# A minibinder against a Burkholderia DUF6941 protein

The binder covers a surface made mostly of β-strands on a DUF6941 family protein from the Burkholderia cepacia complex. The patch is largely nonpolar, with exposed backbone groups, two asparagines, a glutamate and an arginine.

Target sequence: MKATFSAIADTVIRDADRNSLTLFDLLDGIELSVFPVALPRLSACFVVEREEGDADIEAATMRLKSGAVNNSFPISVEFHGKRRTRVIARVEGYVVFQPGIITAELEKDGTVIGSYSFEVTASLTPQAPAIVAQ

Starting binder, 83 residues: MSKAERILQLLARLLEDPNDEEAQQELWRLIKPYEVLEVGGYIFVKINEPRFIIFEVTKGGKIVLQLVYSREKGRVVNAQVVN

Structure prediction before any mutation:
Amino acid sequence: MKATFSAIADTVIRDADRNSLTLFDLLDGIELSVFPVALPRLSACFVVEREEGDADIEAATMRLKSGAVNNSFPISVEFHGKRRTRVIARVEGYVVFQPGIITAELEKDGTVIGSYSFEVTASLTPQAPAIVAQ
Amino acid sequence: MSKAERILQLLARLLEDPNDEEAQQELWRLIKPYEVLEVGGYIFVKINEPRFIIFEVTKGGKIVLQLVYSREKGRVVNAQVVN
């Protein structure tokens, strides 16, 4: 099997009526002024295509990585007789303790089959508390 | 079993499986009163944020675990092992 789409967003929503996905606030890079900080939400999404020889249910691992941090989530990839399916991991309070790259990987049998990365940068000019965006 | 021994037992469980929700919540209940706690060569430091409380656990000057409590949800929501 292979991933044909990979993303990290703040939120991933599945529309119950149309069976479609909406990604809110796609993370292609973020700037933070405080470290360490816990991100309120982080969602990794992969669209996985079934290949010849793949079972209808396959075991895989999703990983969230940043520096020495590695969160692993055992997952079941279930095609339900279809050619494509979605794999979503949602994390609340993901801690970023320094600037760097955050990577989501989908791994099958020790092989990375899908990947998405974005950069976290440090703010160069701390915002004064007298101006607060609402 | 002493409080210190229980903390170390729960920490060992989380280092092996950070997704162990029972261990996350029980460890939180034991350590939450402390701003700084030293047990068995581990140092636990509380970091207060607006939405979360983070405990950073270090050994030998290196972070080994981060435990994250959500103020809104009133429970631990994440644990991260740091290699």
């Amino acid at each position: 099997m292979k991933a044909t789409f990979s993303a990290i967003a703040d939120t991933v929503i599945r529309d119950a009526d149309r069976n479609s996905l909406t990604l809110f606030d796609l993370l292609d890079g973020i700037e933070l002024s405080v470290f360490p900080v816990a991100l309120p939400r982080l969602s990794a999404c992969f669209v996985v295509e079934r290949e010849e020889g793949d079972a209808d249910i396959e075991a895989a691992t999703m990983r969230l990585k940043s520096g020495a941090v590695n969160n692993s989530f055992p997952i079941s990839v279930e095609f339900h007789g279809k050619r494509r399916t979605r794999v979503i991991a949602r994390v609340e309070g993901y801690v970023v303790f320094q600037p760097g790259i955050i990577t989501a990987e989908l791994e099958k049998d020790g092989t990375v089959i899908g990947s998405y990365s974005f950069e976290v940068t440090a703010s160069l000019t701390p915002q004064a508390p007298a101006i607060v965006a609402q | 079993m002493s409080k210190a021994e229980r903390i170390l037992q729960l920490l060992a469980r989380l280092l092996e499986d950070p997704n162990d929700e029972e261990a996350q919540q029980e460890l939180w209940r034991l350590i939450k009163p402390y701003e700084v706690l030293e047990v068995g060569g581990y140092i636990f430091v509380k970091i207060n944020e607006p939405r979360f409380i983070i405990f950073e656990v270090t050994k030998g000057g290196k972070i080994v675990l981060q435990l994250v409590y959500s103020r809104e949800k009133g429970r631990v929501v994440n644990a991260q092992v740091v290699n």

At the start, the binder's strands and loops lie across target stretches Val37–Arg41, Ala68–Ser72 and Glu92–Val95. Each mutant carries one or more swaps made in the incumbent, the best binder so far. All structures, gains and losses described here are computed, not measured.

1. For binding to the target, K73R with Q80T is predicted to be strongly detrimental. Binder Arg73 keeps the lysine's salt bridge to target Glu92. On binder strand 5, Gln80 lies against target Val69, Asn71, Tyr94 and Val95 and hydrogen-bonds to the Val95 backbone, whereas the shorter threonine reaches only Asn71. That lost reach is the likelier cause, though the swaps are not tested separately.

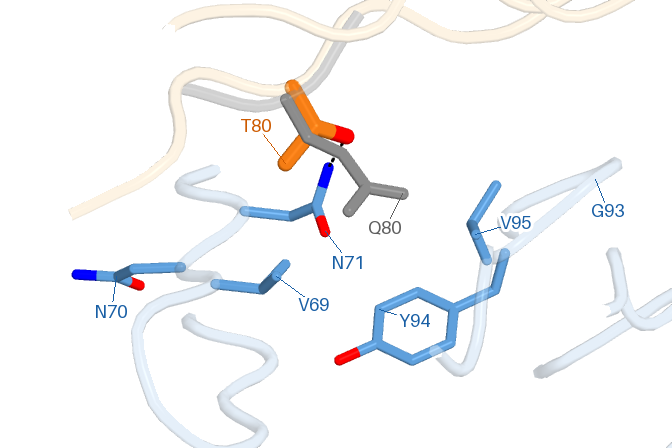
Q80T, with the old side chain gray, the new one orange, and target residues including Asn71, Tyr94 and Val95 blue. These views use one predicted model apiece and draw its polar contacts as dashes; the text follows the consensus of the predictions, so the two can differ.

2. With Q66Y, the binder is predicted to grip the target better. On strand 4, the glutamine meets only target Val95, while the tyrosine also reaches Pro36 and Phe97. A broad ring seems well suited to covering this nonpolar patch, and the mutant becomes the incumbent.

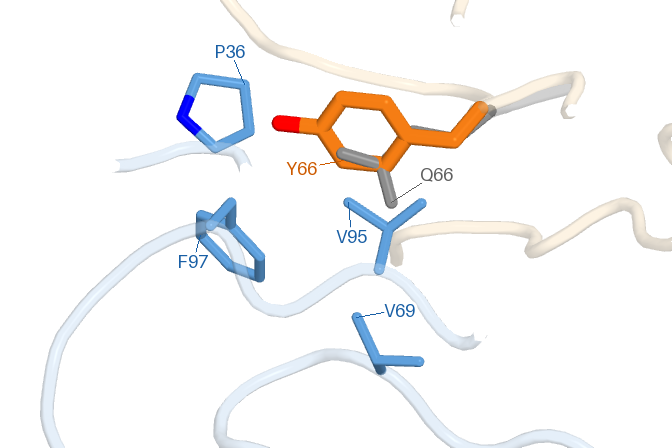
Q66Y beside target Pro36, Val69, Val95 and Phe97.

3. E38R probably improves binding, by the prediction, and is kept. Neither side chain at this strand 1 position holds a lasting contact with the target. Elsewhere, binder Val82 gains target Phe97, while binder Gln80 loses its packing against target Asn71 and binder Asn83 its backbone bond to target Ala68. These shifts do not clearly explain the gain.

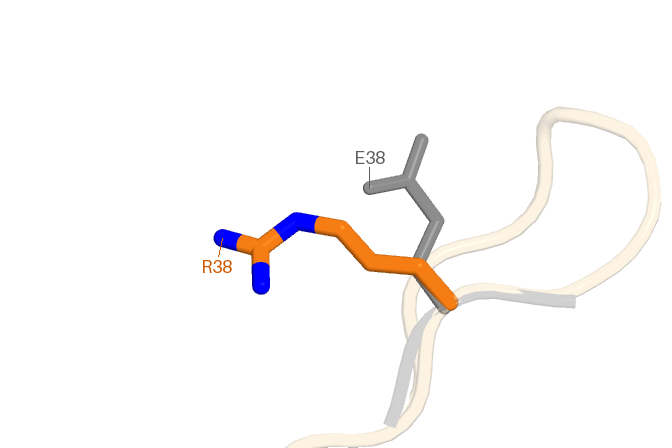
E38R, with no target residue near enough to draw.

4. S70A is computed to be highly detrimental to binding. Binder Ser70, on strand 4, only grazes target Glu92, yet the alanine mutant cannot be placed reliably on the target. The hydroxyl may support a polar contact or the local fold, but so light a touch leaves the cause uncertain.

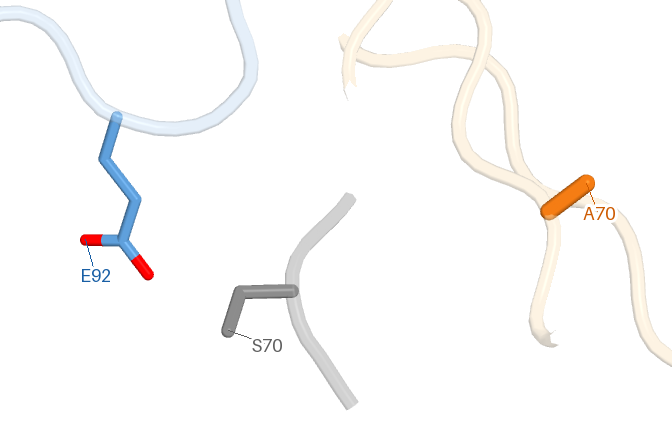
S70A near target Glu92, overlaid on the incumbent's pose.

5. With F52I, the modelled grip is far worse. Binder Phe52, on strand 3, spans target Ala38, Pro40, Glu92 and Gly93, and the mutant has no dependable docked position. The smaller, branched isoleucine presumably cannot bridge the two target stretches as the flat ring does.

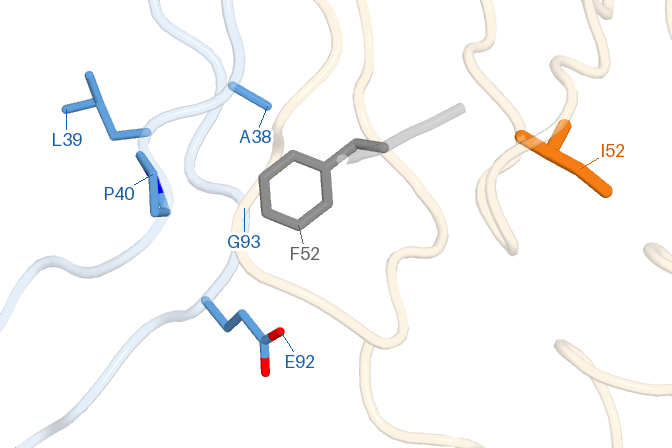
F52I overlaid on the incumbent's pose, among target Ala38, Pro40, Glu92 and Gly93.

6. E49N with N83T is expected to impair binding. Both sit in binder loops. Asn49 keeps the glutamate's contacts with target Val37 and the Ala38 backbone, and Thr83 turns a faint touch on target Ala68 into hydrogen bonds. Binder Gln80 regains target Asn71, but binder Val82 leaves target Phe97. The contacts offer no clear reason for the decline.

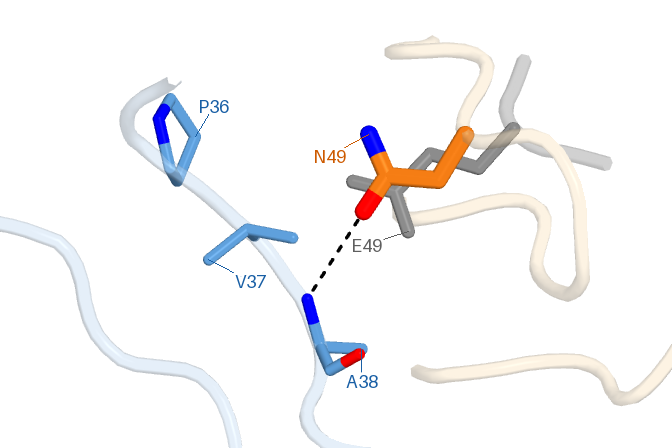
E49N beside target Pro36, Val37 and Ala38.

7. For predicted binding, I54W with Y66L is detrimental. On binder strand 3, Trp54 adds target Pro36 and Val37 to the isoleucine's Ala38 and Val95, while binder Leu66 keeps target Val95 and Phe97 but loses Pro36. Binder Ile47 also loses Pro36, and binder Glu49 lets go of target Val37 and Ala38. The bulky tryptophan may displace its neighbours, although either swap could be responsible.

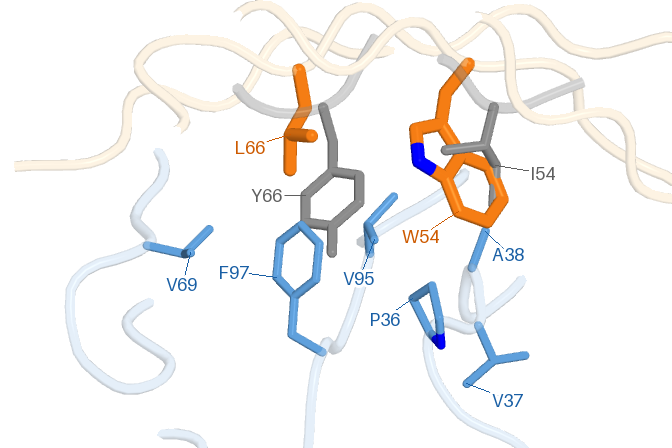
I54W and Y66L with target Pro36, Val37, Ala38, Val95 and Phe97.

8. With R51K and A79R, the binder is predicted to hold the target far less well. In the incumbent, loop residue Arg51 rests on target Pro40 near Arg41, and the backbone of binder Ala79, on strand 5, hydrogen-bonds to target Asn71. The mutant yields no trustworthy complex, so this pair alone cannot show which swap does the harm.

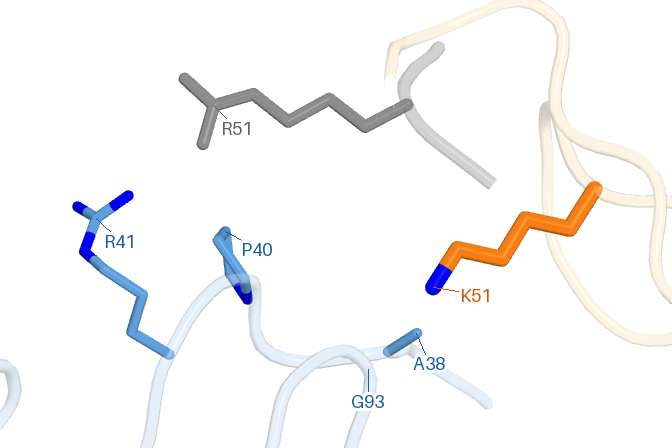
R51K overlaid on the incumbent's pose, near target Pro40 and Arg41.

9. Q80A probably impairs binding, as modelled. Binder Gln80 lies against target Tyr94 and Val95 and bonds to the Val95 backbone, whereas alanine meets only Asn71. Nearby contacts rearrange, with binder Tyr66 trading target Pro36 for Val69. As with threonine in mutant 1, a short side chain seems unable to replace the long amide.

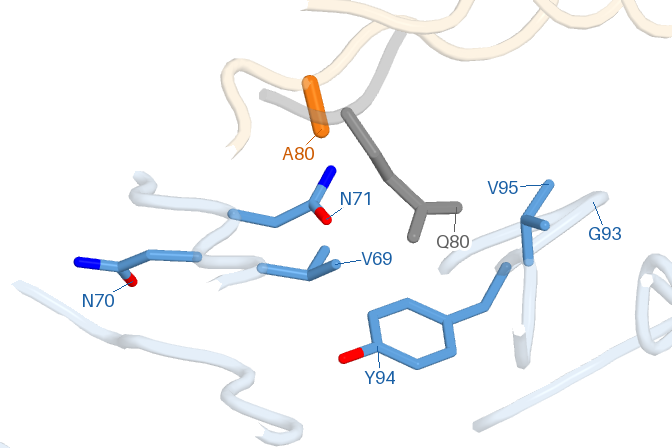
Q80A among target Asn71, Tyr94 and Val95.

10. For binding, E56D with V81W is predicted to be beneficial, and both swaps join the incumbent. On binder strand 5, Val81 only brushes target Val69 and Asn70, while Trp81 settles against both and forms backbone hydrogen bonds with Asn70. On binder strand 3, Asp56 gives up the glutamate's faint touch on target Pro36. Binder Phe52 also gains target Leu39. Closer strand pairing around the tryptophan is a plausible cause, but this mutant does not isolate it.

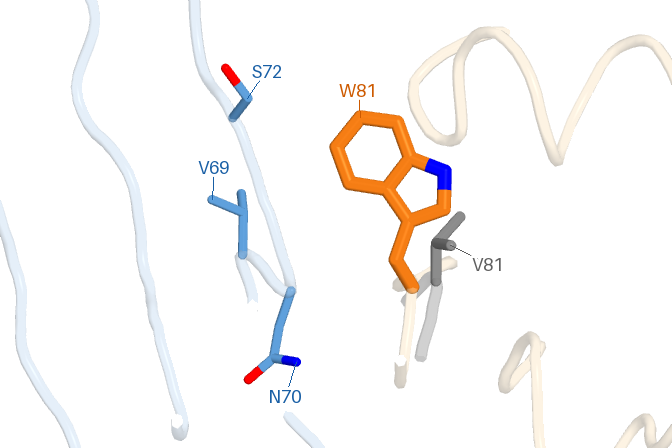
V81W beside target Val69, Asn70 and Ser72.

11. With N78K, the computed grip is much weaker. Binder Asn78, on strand 5, sits against target Gly93 and hydrogen-bonds to its backbone and to Asn71. Lysine keeps no stable contact, and the binder docks differently. A long, charged side chain apparently cannot tie these two target strands together as the compact amide does.

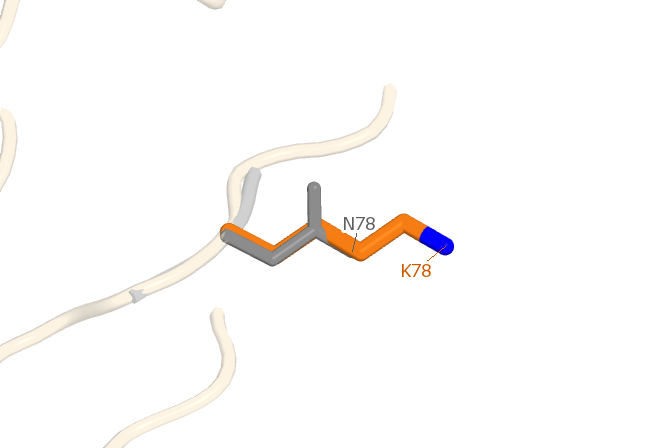
N78K, with the incumbent overlaid on the mutant's pose and no target residue near enough to draw.

12. I47Y is expected to impair binding severely. Both side chains at this strand 2 position contact target Pro36, but in the mutant binder Tyr66 loses that proline and binder Phe52 loses target Leu39. The added ring may crowd an area that is already filled.

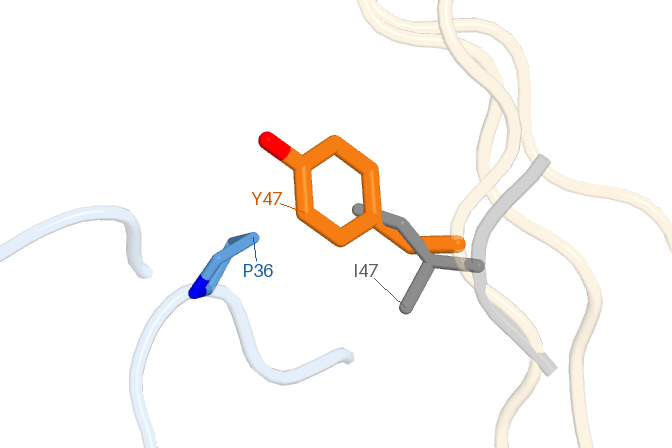
I47Y beside target Pro36.

13. For modelled binding, N78L is very detrimental. Leucine is close to asparagine in size, but its side chain cannot hydrogen-bond to target Asn71 or Gly93, and no reliable docking emerges. Together with N78K, this suggests that the site needs both a compact shape and polar groups.

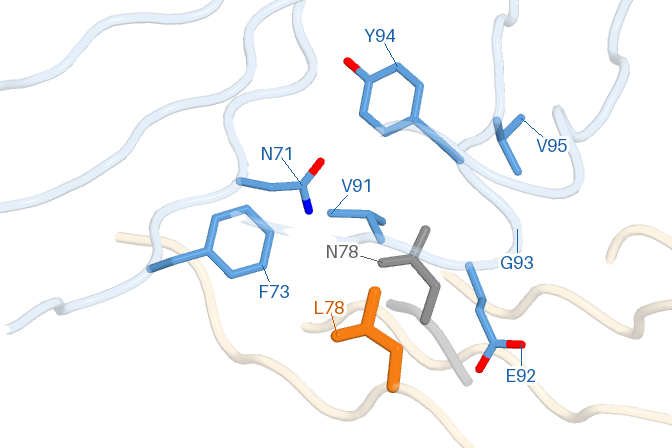
N78L among target Asn71, Phe73, Glu92 and Gly93.

14. With F52W, the binder is predicted to grip far worse. The phenylalanine nests among target Ala38, Leu39, Pro40, Glu92 and Gly93, while the tryptophan mutant finds no convincing placement. Since isoleucine also fares badly, the site appears to select for size and shape as well as hydrophobicity.

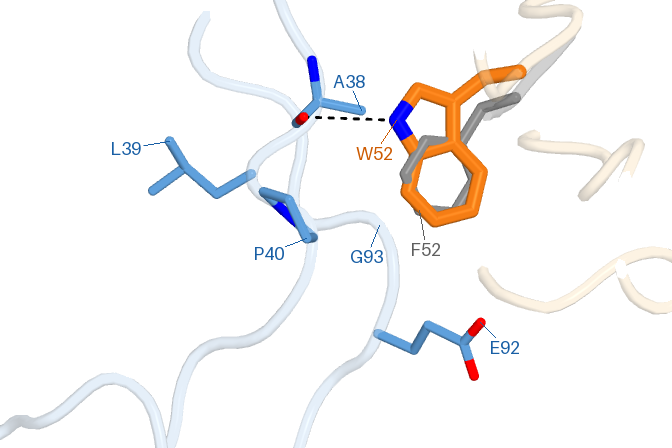
F52W among target Ala38, Leu39, Pro40, Glu92 and Gly93.

15. W81V probably impairs binding greatly, according to the prediction. Restoring valine removes the ring that lies on target Val69 and Asn70, and the binder's position becomes uncertain. Because binder Asp56 stays, this points to Trp81 as the useful swap in mutant 10. Earlier designs dock with Val81 and Glu56, so E56D may carry a cost of its own.

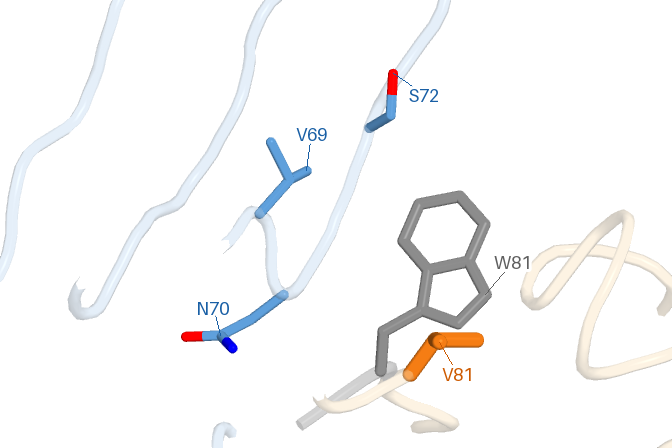
W81V overlaid on the incumbent's pose, beside target Val69, Asn70 and Ser72.

16. On its own, R51K is strongly detrimental to predicted binding. Arginine rests on target Pro40 despite the like charge of nearby Arg41, whereas lysine hardly reaches the proline. Binder Phe52 and Tyr66 lose target Leu39 and Pro36 respectively, although binder Val82 gains target Ala68 and Val69. Arginine's length and flat tip seem to matter, and this swap could be enough to explain mutant 8.

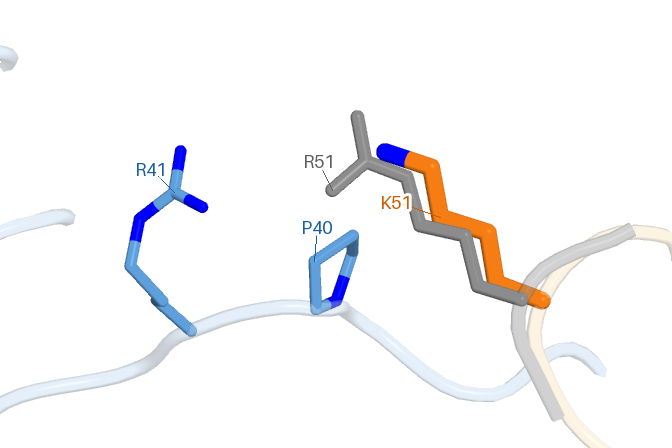
R51K beside target Pro40 and Arg41.

The best design overall is mutant 10, which carries E38R, E56D, Q66Y and V81W. It is predicted to bind far better than the start, and its interface is modelled with confidence.

Final binder: MSKAERILQLLARLLEDPNDEEAQQELWRLIKPYEVLRVGGYIFVKINEPRFIIFDVTKGGKIVLYLVYSREKGRVVNAQWVN

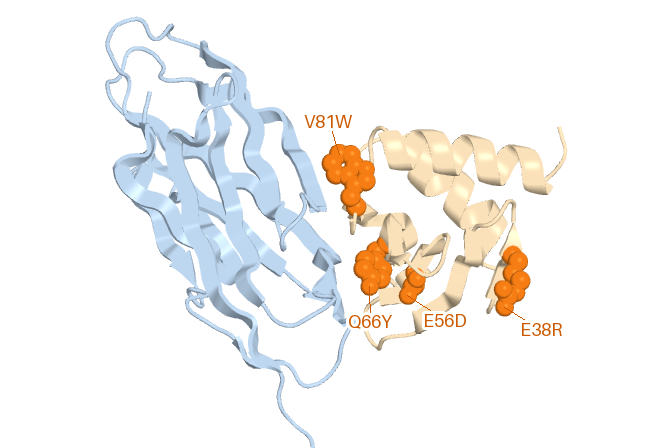
The final complex, with the target pale blue, the binder pale orange, and side chains that differ from the start as orange spheres.

The predictions favor a binder that covers this target's nonpolar surface with well-fitted aromatic rings: Phe52 between target Ala38–Pro40 and Glu92–Gly93, Tyr66 across target Pro36, Val95 and Phe97, and Trp81 on target Val69 and Asn70. They also favor amides that reach the target's backbone, a short one at binder position 78 for Gly93 and a longer one at 80 for Val95. Around these, they prefer binder Arg51 on target Pro40 and binder Ser70, which hydrogen-bonds to target Glu92 in the final model. Binder Arg38 helps for reasons the contacts leave open.

By the same predictions, the swaps to avoid are those that resize binder Phe52, shorten Gln80 or Trp81, remove the polar groups of Ser70 or Asn78, or replace Arg51 with lysine. Extra bulk near target Pro36 is also disfavored, at binder position 47 and possibly at 54.